User: The target is the EthD protein from Actinomycetes: MYQLTAVYAHPADPESFVAHYRDTHAKIAAQLPGAAFYDWHVCETLDGSTPPFFLAAVIGWESKDVAIASLGSDVGQRAVADLANFADAGCEMQFGEVTVEVPRP

The starting nanobody, numbered sequentially along its chain: QVQLVESGGGSVQAGGSLRLSCAASGTTDSIAEYGWFRQAPGKEREGVAALSIFFDVGYYADSVKGRFTVSLDNAKNTVYLQMNSLKPEDTALYYCAARTRMRLYSLRPENFDYWGQGTQVTVSA

This is the structural model for those sequences.
């Protein structure tokens, strides 16, 4: 299993960001070919302080080659193009092979 | 280790054009994005443009949209900044930068790992 971790910096308008992400961006990204899982969350801390990132998302594929083909697809191009509509503070992307210690339910 | 060398700076009249070049050498396979930055005297360094290599997408500061274009020649490991319709406010020292992390739509200097020495652009009224 090969995973993308995407983190977004704090935007100028958090409500607008979440509305667009939920209603538009996530719907595009959910169509990424071969995605085995996709979930996201608005970040918080356990003590109520401001987290270093605003929103984090994870997407997994069977392999690195499947992930590259998926992100390079028409859907992948549409997802990256849509970032311009809401991700004014930028999106950091990191990739890696997944080592499973405890399987997801 | 990545080394970046800018060229193509100079003086031009307002409304003119210049093309900056940035030759990259070293471990260039590790580069995810190239960026262009500028710094006018007495001002902070600001992001101008960046290019994601994997997605082949360029993105720009609002002040230069429609006038500047970033591009890459993969065979030469050279990134370009085409600057059209230049204004006196575009006068600055222009820097090429690179980063190994893919961080789309961010032009913040602290997010770039490697920097060139800069090339001067002067736009006369």
């Amino acid at each position: 299993m090969y995973q993308l971790t995407a983190v977004y910096a704090h935007p100028a308008d958090p409500e607008s960001f979440v509305a667009h992400y939920r209603d538009t961006h996530a719907k595009i990204a959910a169509q990424l070919p071969g995605a085995a899982f996709y979930d996201w969350h608005v970040c918080e801390t356990l003590d109520g302080s401001t987290p270093p990132f605003f929103l984090a998302a994870v997407i997994g594929w069977e392999s690195k080659d499947v992930a590259i083909a998926s992100l390079g697809s028409d859907v992948g191009q549409r997802a990256v193009a849509d970032l311009a509509n809401f991700a004014d503070a930028g999106c950091e992307m990191q990739f890696g092979e997944v080592t499973v210690e405890v399987p997801r339910p | 280790q990545v080394q970046l060398v800018e060229s193509g700076g100079g003086s031009v009249q307002a409304g003119g054009s210049l093309r900056l070049s940035c030759a990259a050498s070293g471990t260039t396979d590790s580069i995810a994005e190239y960026g262009w930055f500028r710094q006018a005297p007495g001002k902070e360094r600001e992001g101008v443009a960046a290019l994601s290599i994997f997605f082949d997408v360029g993105y720009y500061a609002d002040s230069v949209k429609g006038r500047f274009t970033v591009s890459l020649d993969n065979a030469k490991n050279t990134v370009y900044l085409q600057m059209n319709s230049l204004k006196p406010e575009d006068t600055a020292l222009y820097y090429c930068a690179a980063r190994t992390r893919m961080r789309l739509y961010s032009l913040r200097p602290e997010n770039f790992d490697y920097w060139g020495q800069g090339t001067q652009v002067t736009v006369s009224a």

Every structure and binding effect discussed here is computed, not measured.

With the starting nanobody as the reference, what does Y105P do?

Model: The mutant is predicted to bind much more weakly. In the reference, Y105 of CDR3 rests against the target's helical residues L83 and A84. Proline removes the aromatic ring and restricts the backbone, either of which might matter, and no reliable binding pose emerges.

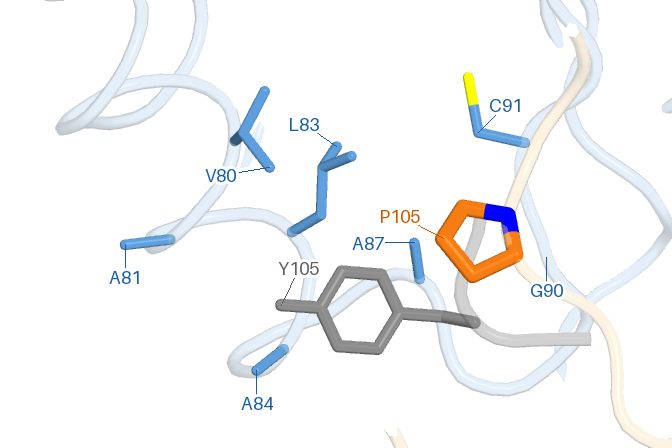
Y105P overlaid on the reference pose near target L83 and A84, with the old side chain gray, the new one orange and target residues blue. Dashes in these pictures mark polar contacts in a single prediction; the text follows the consensus of the predictions, so the two can differ.

User: What about F54L, in CDR2?

Model: It ranks far lower. F54 lies against target I68 and L71, and with leucine the complex cannot be placed with confidence. Leucine is still hydrophobic, so this helical patch probably needs the size or flat face of the ring.

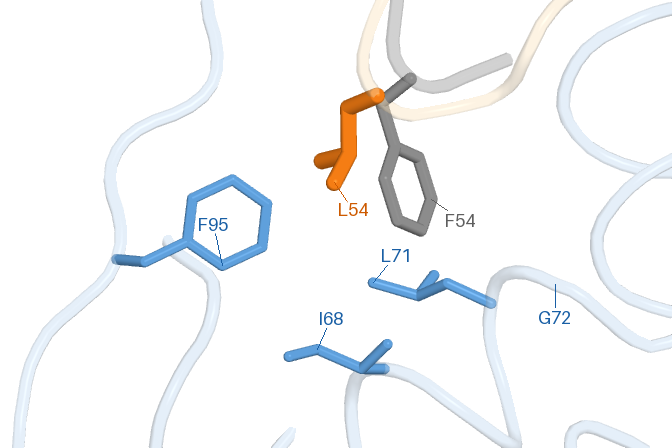
F54L beside target I68, L71 and G72.

User: And F55K, next door?

Model: Predicted binding is much weaker. F55 covers target V80 and M93, both nonpolar. Lysine would bring a charge onto that greasy surface, which may explain why the model finds no convincing pose.

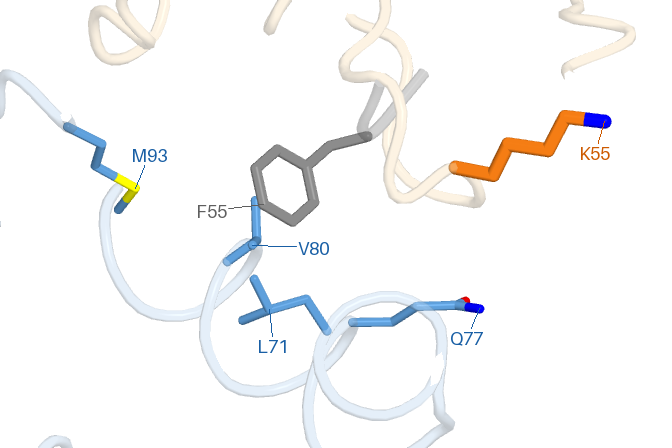
F55K near target L71, V80 and M93.

User: How do F55L, L104F, Y105R and S106D fare together?

Model: This mutant ranks far lower, with no dependable pose. Besides altering F55 and Y105, it enlarges L104, which sits against target V80, L83 and M93 and forms a backbone hydrogen bond with C91. S106 only grazes target G90. Crowding or new charges could be responsible, but the four effects cannot be separated.

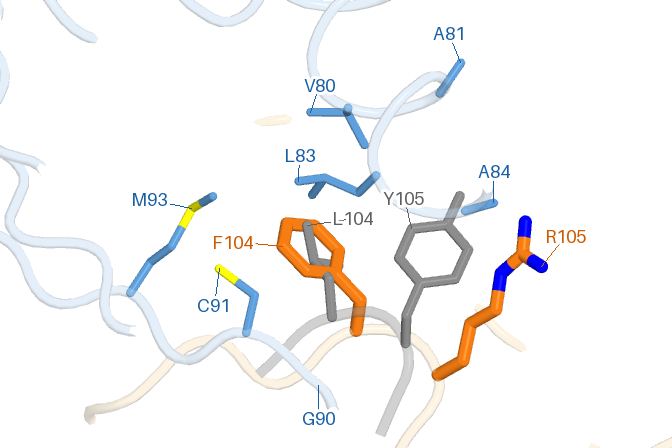
L104F and Y105R near target V80, L83, A84 and M93.

User: What happens with D56N, R103L, R108K and F112W?

Model: The mutant is predicted to bind more tightly and becomes the reference. In CDR3, R103 lies against target E92 and forms a salt bridge with it; leucine keeps the packing without the charge, so that bridge appears dispensable. The other three positions make no lasting target contact before or after. Elsewhere, the binder's F55 gains a backbone hydrogen bond to target Q77. No single substitution can claim the gain.

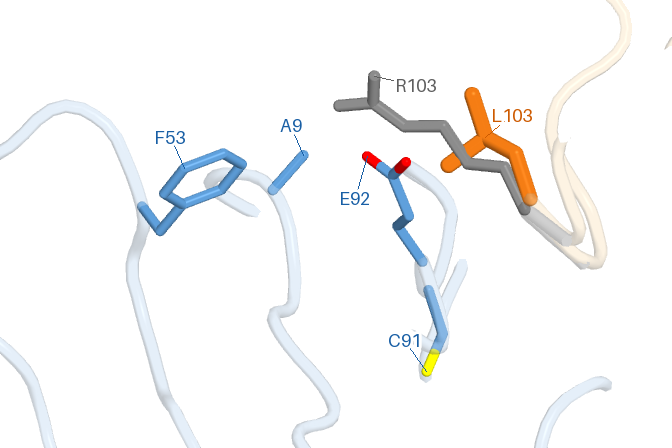
R103L beside target C91 and E92.

User: What if F54L is paired with F55Y?

Model: The pair ranks far lower and leaves the pose uncertain. In the reference, F54 touches target I68, L71 and G72, while F55 touches L71, V80 and M93. Tyrosine would add a hydroxyl to a nonpolar site, but F54L alone already hurts the starting design, so tyrosine's share is unclear.

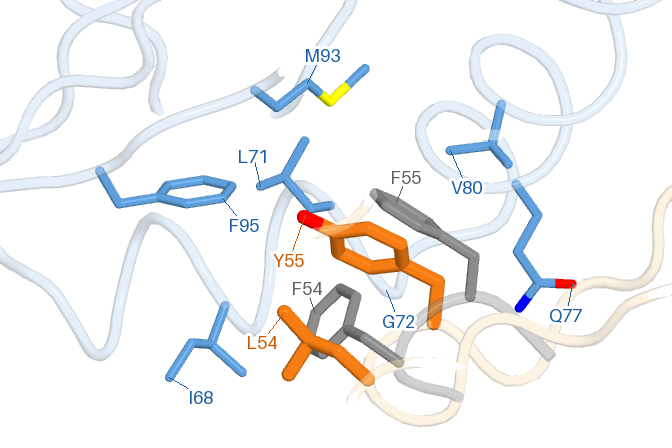
F54L and F55Y among target I68, L71, V80 and M93.

User: What does E33N do in CDR1?

Model: It ranks higher and is carried forward. Neither side chain holds a steady contact with the target. However, the binder's R99 gains a salt bridge with target E92, while the bond from F55 to Q77 disappears. Removing a negative charge may free R99 to pair with the target, an indirect effect.

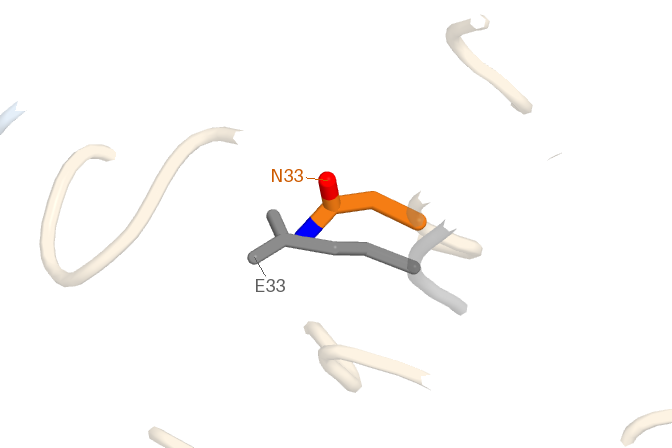
E33N, with no target residue close enough to draw.

User: And S52A together with Y105P?

Model: This mutant is predicted to bind far more tightly, making it the new reference. Y105 had been hydrogen-bonding to the backbone of target V80 and touching L83 and A84; proline instead nestles against L83 and A87. Position 52 has no steady target contact either way, yet its CDR2 neighbors gain some: V57 meets target Q77 and A81, and Y59 now bonds to the V80 backbone. The R99 salt bridge is lost, as is the contact of the binder's L104 with V80.

Perhaps the smaller proline lets CDR2 settle onto the helix. Since Y105P alone ranks far lower in the starting design, its effect seems to depend on S52A or the earlier substitutions, and neither member of the pair earns sole credit.

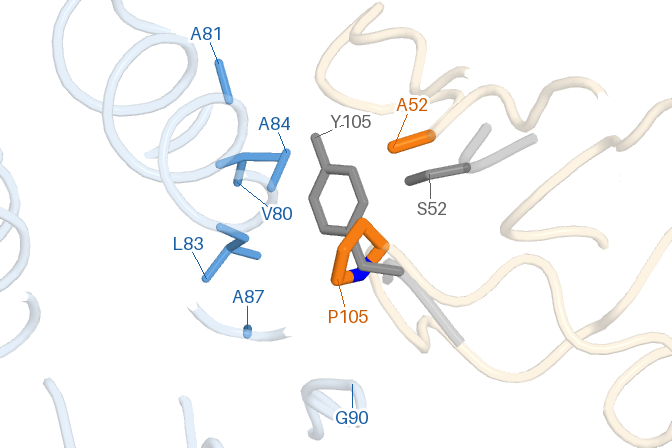
Y105P and S52A, with target V80, L83, A84 and A87.

User: How about F55H, R101M, L103F and L104R?

Model: The ranking falls sharply, and no trustworthy pose remains. Methionine cannot reproduce R101's salt bridge with target E92, and phenylalanine adds bulk where L103 lies along target G90, C91 and E92. Histidine and arginine bring polarity to the nonpolar contacts of F55 and L104. Any of these could contribute.

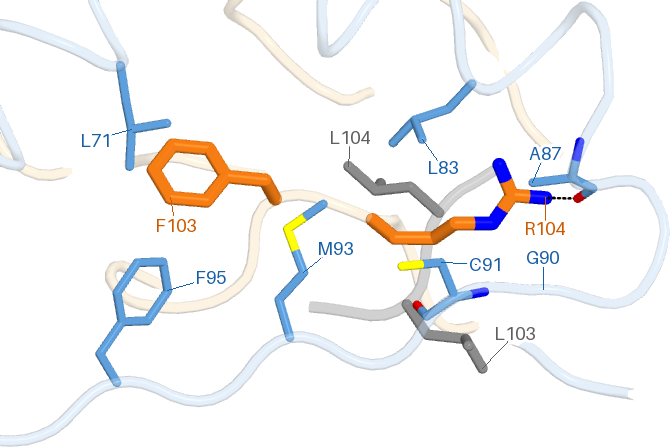
L104R and L103F near target L83, G90, C91 and M93.

User: What about F54V, F55L, Y59R and L103E?

Model: Much weaker binding is predicted, without a settled pose. Both CDR2 phenylalanines shrink, and arginine replaces the Y59 ring that lies on target V80 and A84. Glutamate at 103 would also face the like charge of target E92. Each is a plausible cost, though none is isolated here.

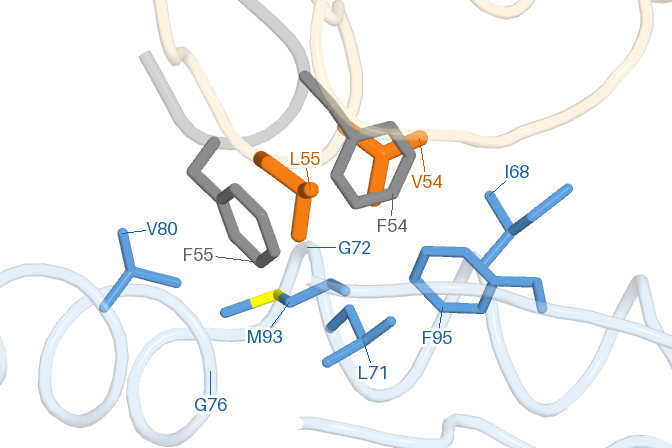
F55L and F54V near target I68, L71, V80 and M93.

User: Does D29S change anything?

Model: The ranking is essentially unchanged, so the reference keeps D29. This CDR1 position has no persistent target contact as aspartate or serine, and its charge seems to matter little.

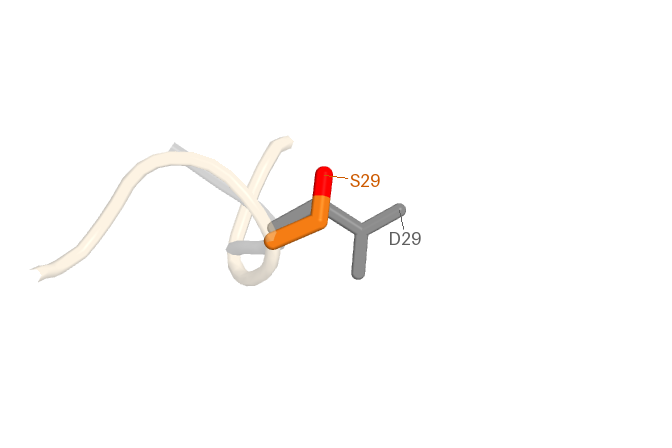
D29S, with no target residue within drawing range.

User: What comes of F54V, F55I, L103Q and P105Y?

Model: They rank far lower, with no clear pose. Smaller, branched side chains would cover less of the target patch around L71, and glutamine makes position 103 more polar. Restoring tyrosine where P105 meets target L83 and A87 might crowd the interface, but the other substitutions prevent a verdict on it.

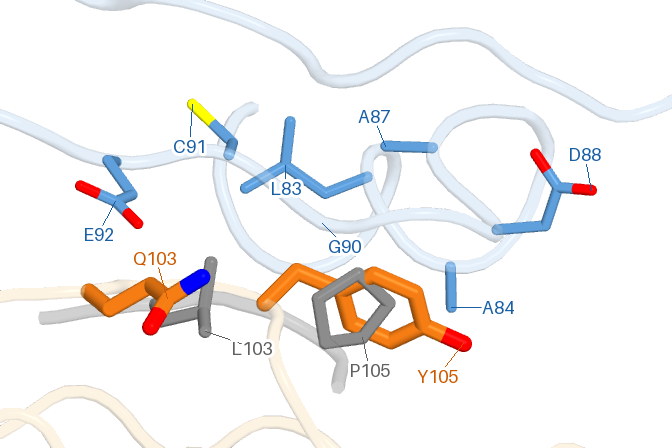
P105Y and L103Q near target L83, A87, C91 and E92.

User: And F55Y with Y59L?

Model: This mutant is expected to bind much more weakly, and its placement is unreliable. Leucine lacks the hydroxyl that Y59 can offer the backbone of target V80, while tyrosine at 55 adds one beside nonpolar L71, V80 and M93. Either change could explain the drop.

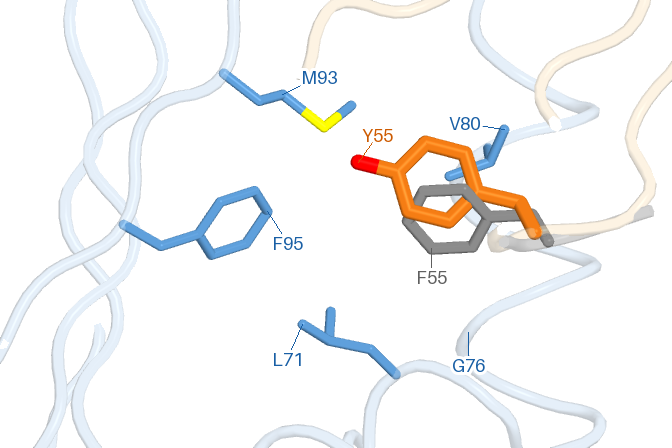
F55Y overlaid on the reference pose near target L71, V80 and M93.

User: What do A32E and N111D do?

Model: Together they rank far lower, and confidence in the pose is lost. Neither A32 in CDR1 nor N111 in CDR3 steadily touches the target, so the contacts do not explain this. The added negative charges might disturb the loops.

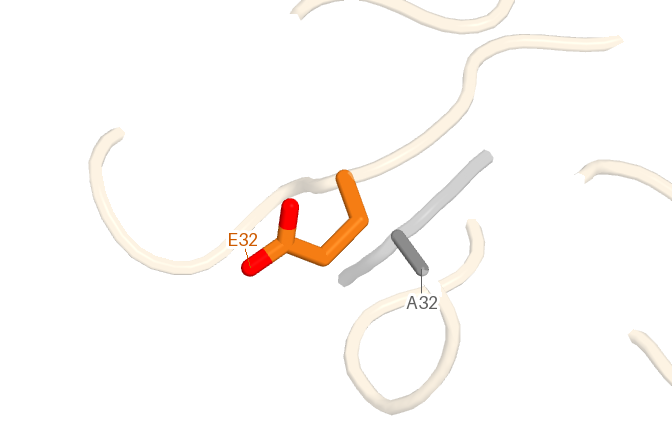
A32E, with no target residue near enough to show.

User: How does F55L with R101K compare?

Model: Predicted binding weakens greatly, with no well-defined pose. Leucine offers less surface to target L71, V80 and M93. Lysine keeps R101's charge but has less reach and fewer hydrogen-bond donors for target E92. Both changes look conservative, yet together they are poorly tolerated.

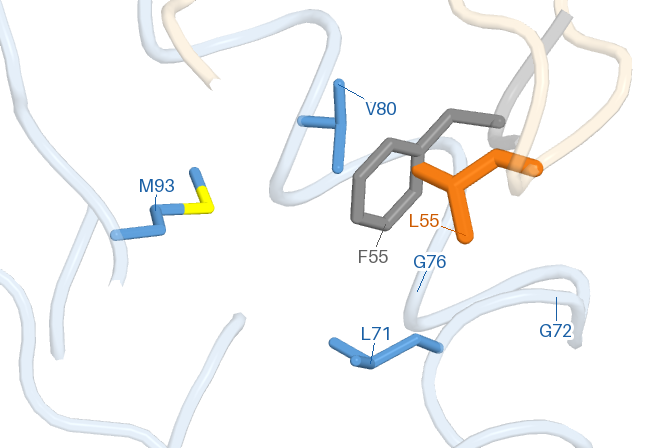
F55L beside target L71, V80 and M93.

User: What about T100R?

Model: It ranks about level with the reference, which stays as it is. Neither threonine nor arginine at this CDR3 position engages the target consistently, so the added charge apparently finds no partner there.

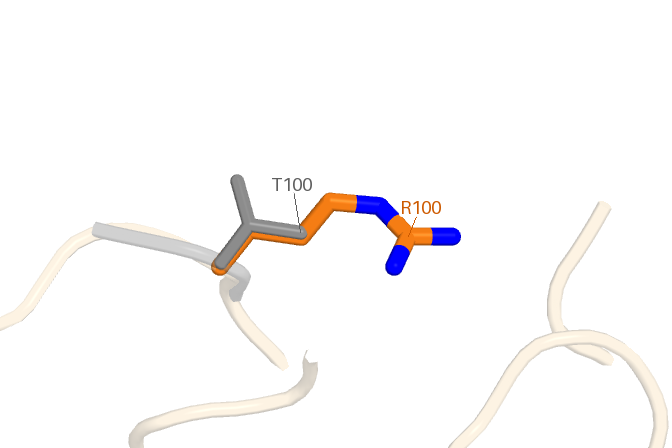
T100R, with no target residue close enough to appear.

User: Which design ranks highest overall?

Model: The one carrying E33N, S52A, D56N, R103L, Y105P, R108K and F112W. It ranks far above the start, with a confidently modelled interface: QVQLVESGGGSVQAGGSLRLSCAASGTTDSIANYGWFRQAPGKEREGVAALAIFFNVGYYADSVKGRFTVSLDNAKNTVYLQMNSLKPEDTALYYCAARTRMLLPSLKPENWDYWGQGTQVTVSA

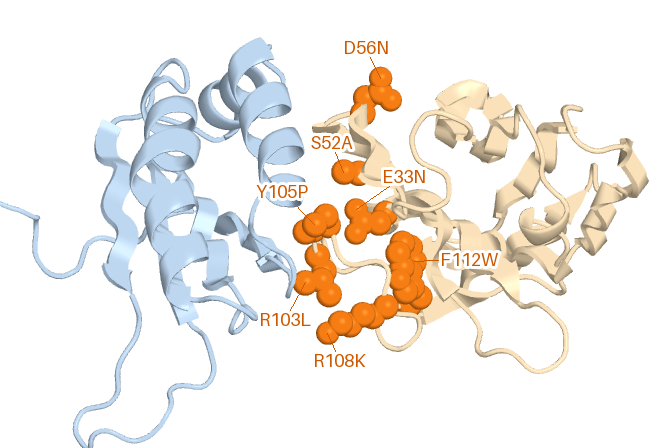
The whole final complex, with the target pale blue, the binder pale orange and side chains that differ from the start as orange spheres.

User: What does this target want from a binder?

Model: The predictions favor nonpolar coverage of its helices, with backbone pairing along the neighboring strand. In CDR2, that means phenylalanine at 54 against target I68, L71 and G72, and at 55 against L71, V80 and M93. The binder's V57 adds packing on target Q77, V80 and A81, while Y59 supplies a ring and a hydrogen bond at V80.

In CDR3, the favored arrangement has M102 and L104 bonding backbone to backbone with target M93 and C91, their hydrophobic side chains resting on M93 and L83. R101 provides a salt bridge to target E92, so leucine suffices at 103. Proline suits 105 in the later background, alongside A52, but not in the starting one. Neutral asparagine is preferred over glutamate at 33.

The predictions argue against leucine at 54, lysine at 55, and the acidic pair at 32 and 111. More broadly, every mutant that replaces either CDR2 phenylalanine ranks far lower, although most also carry other substitutions.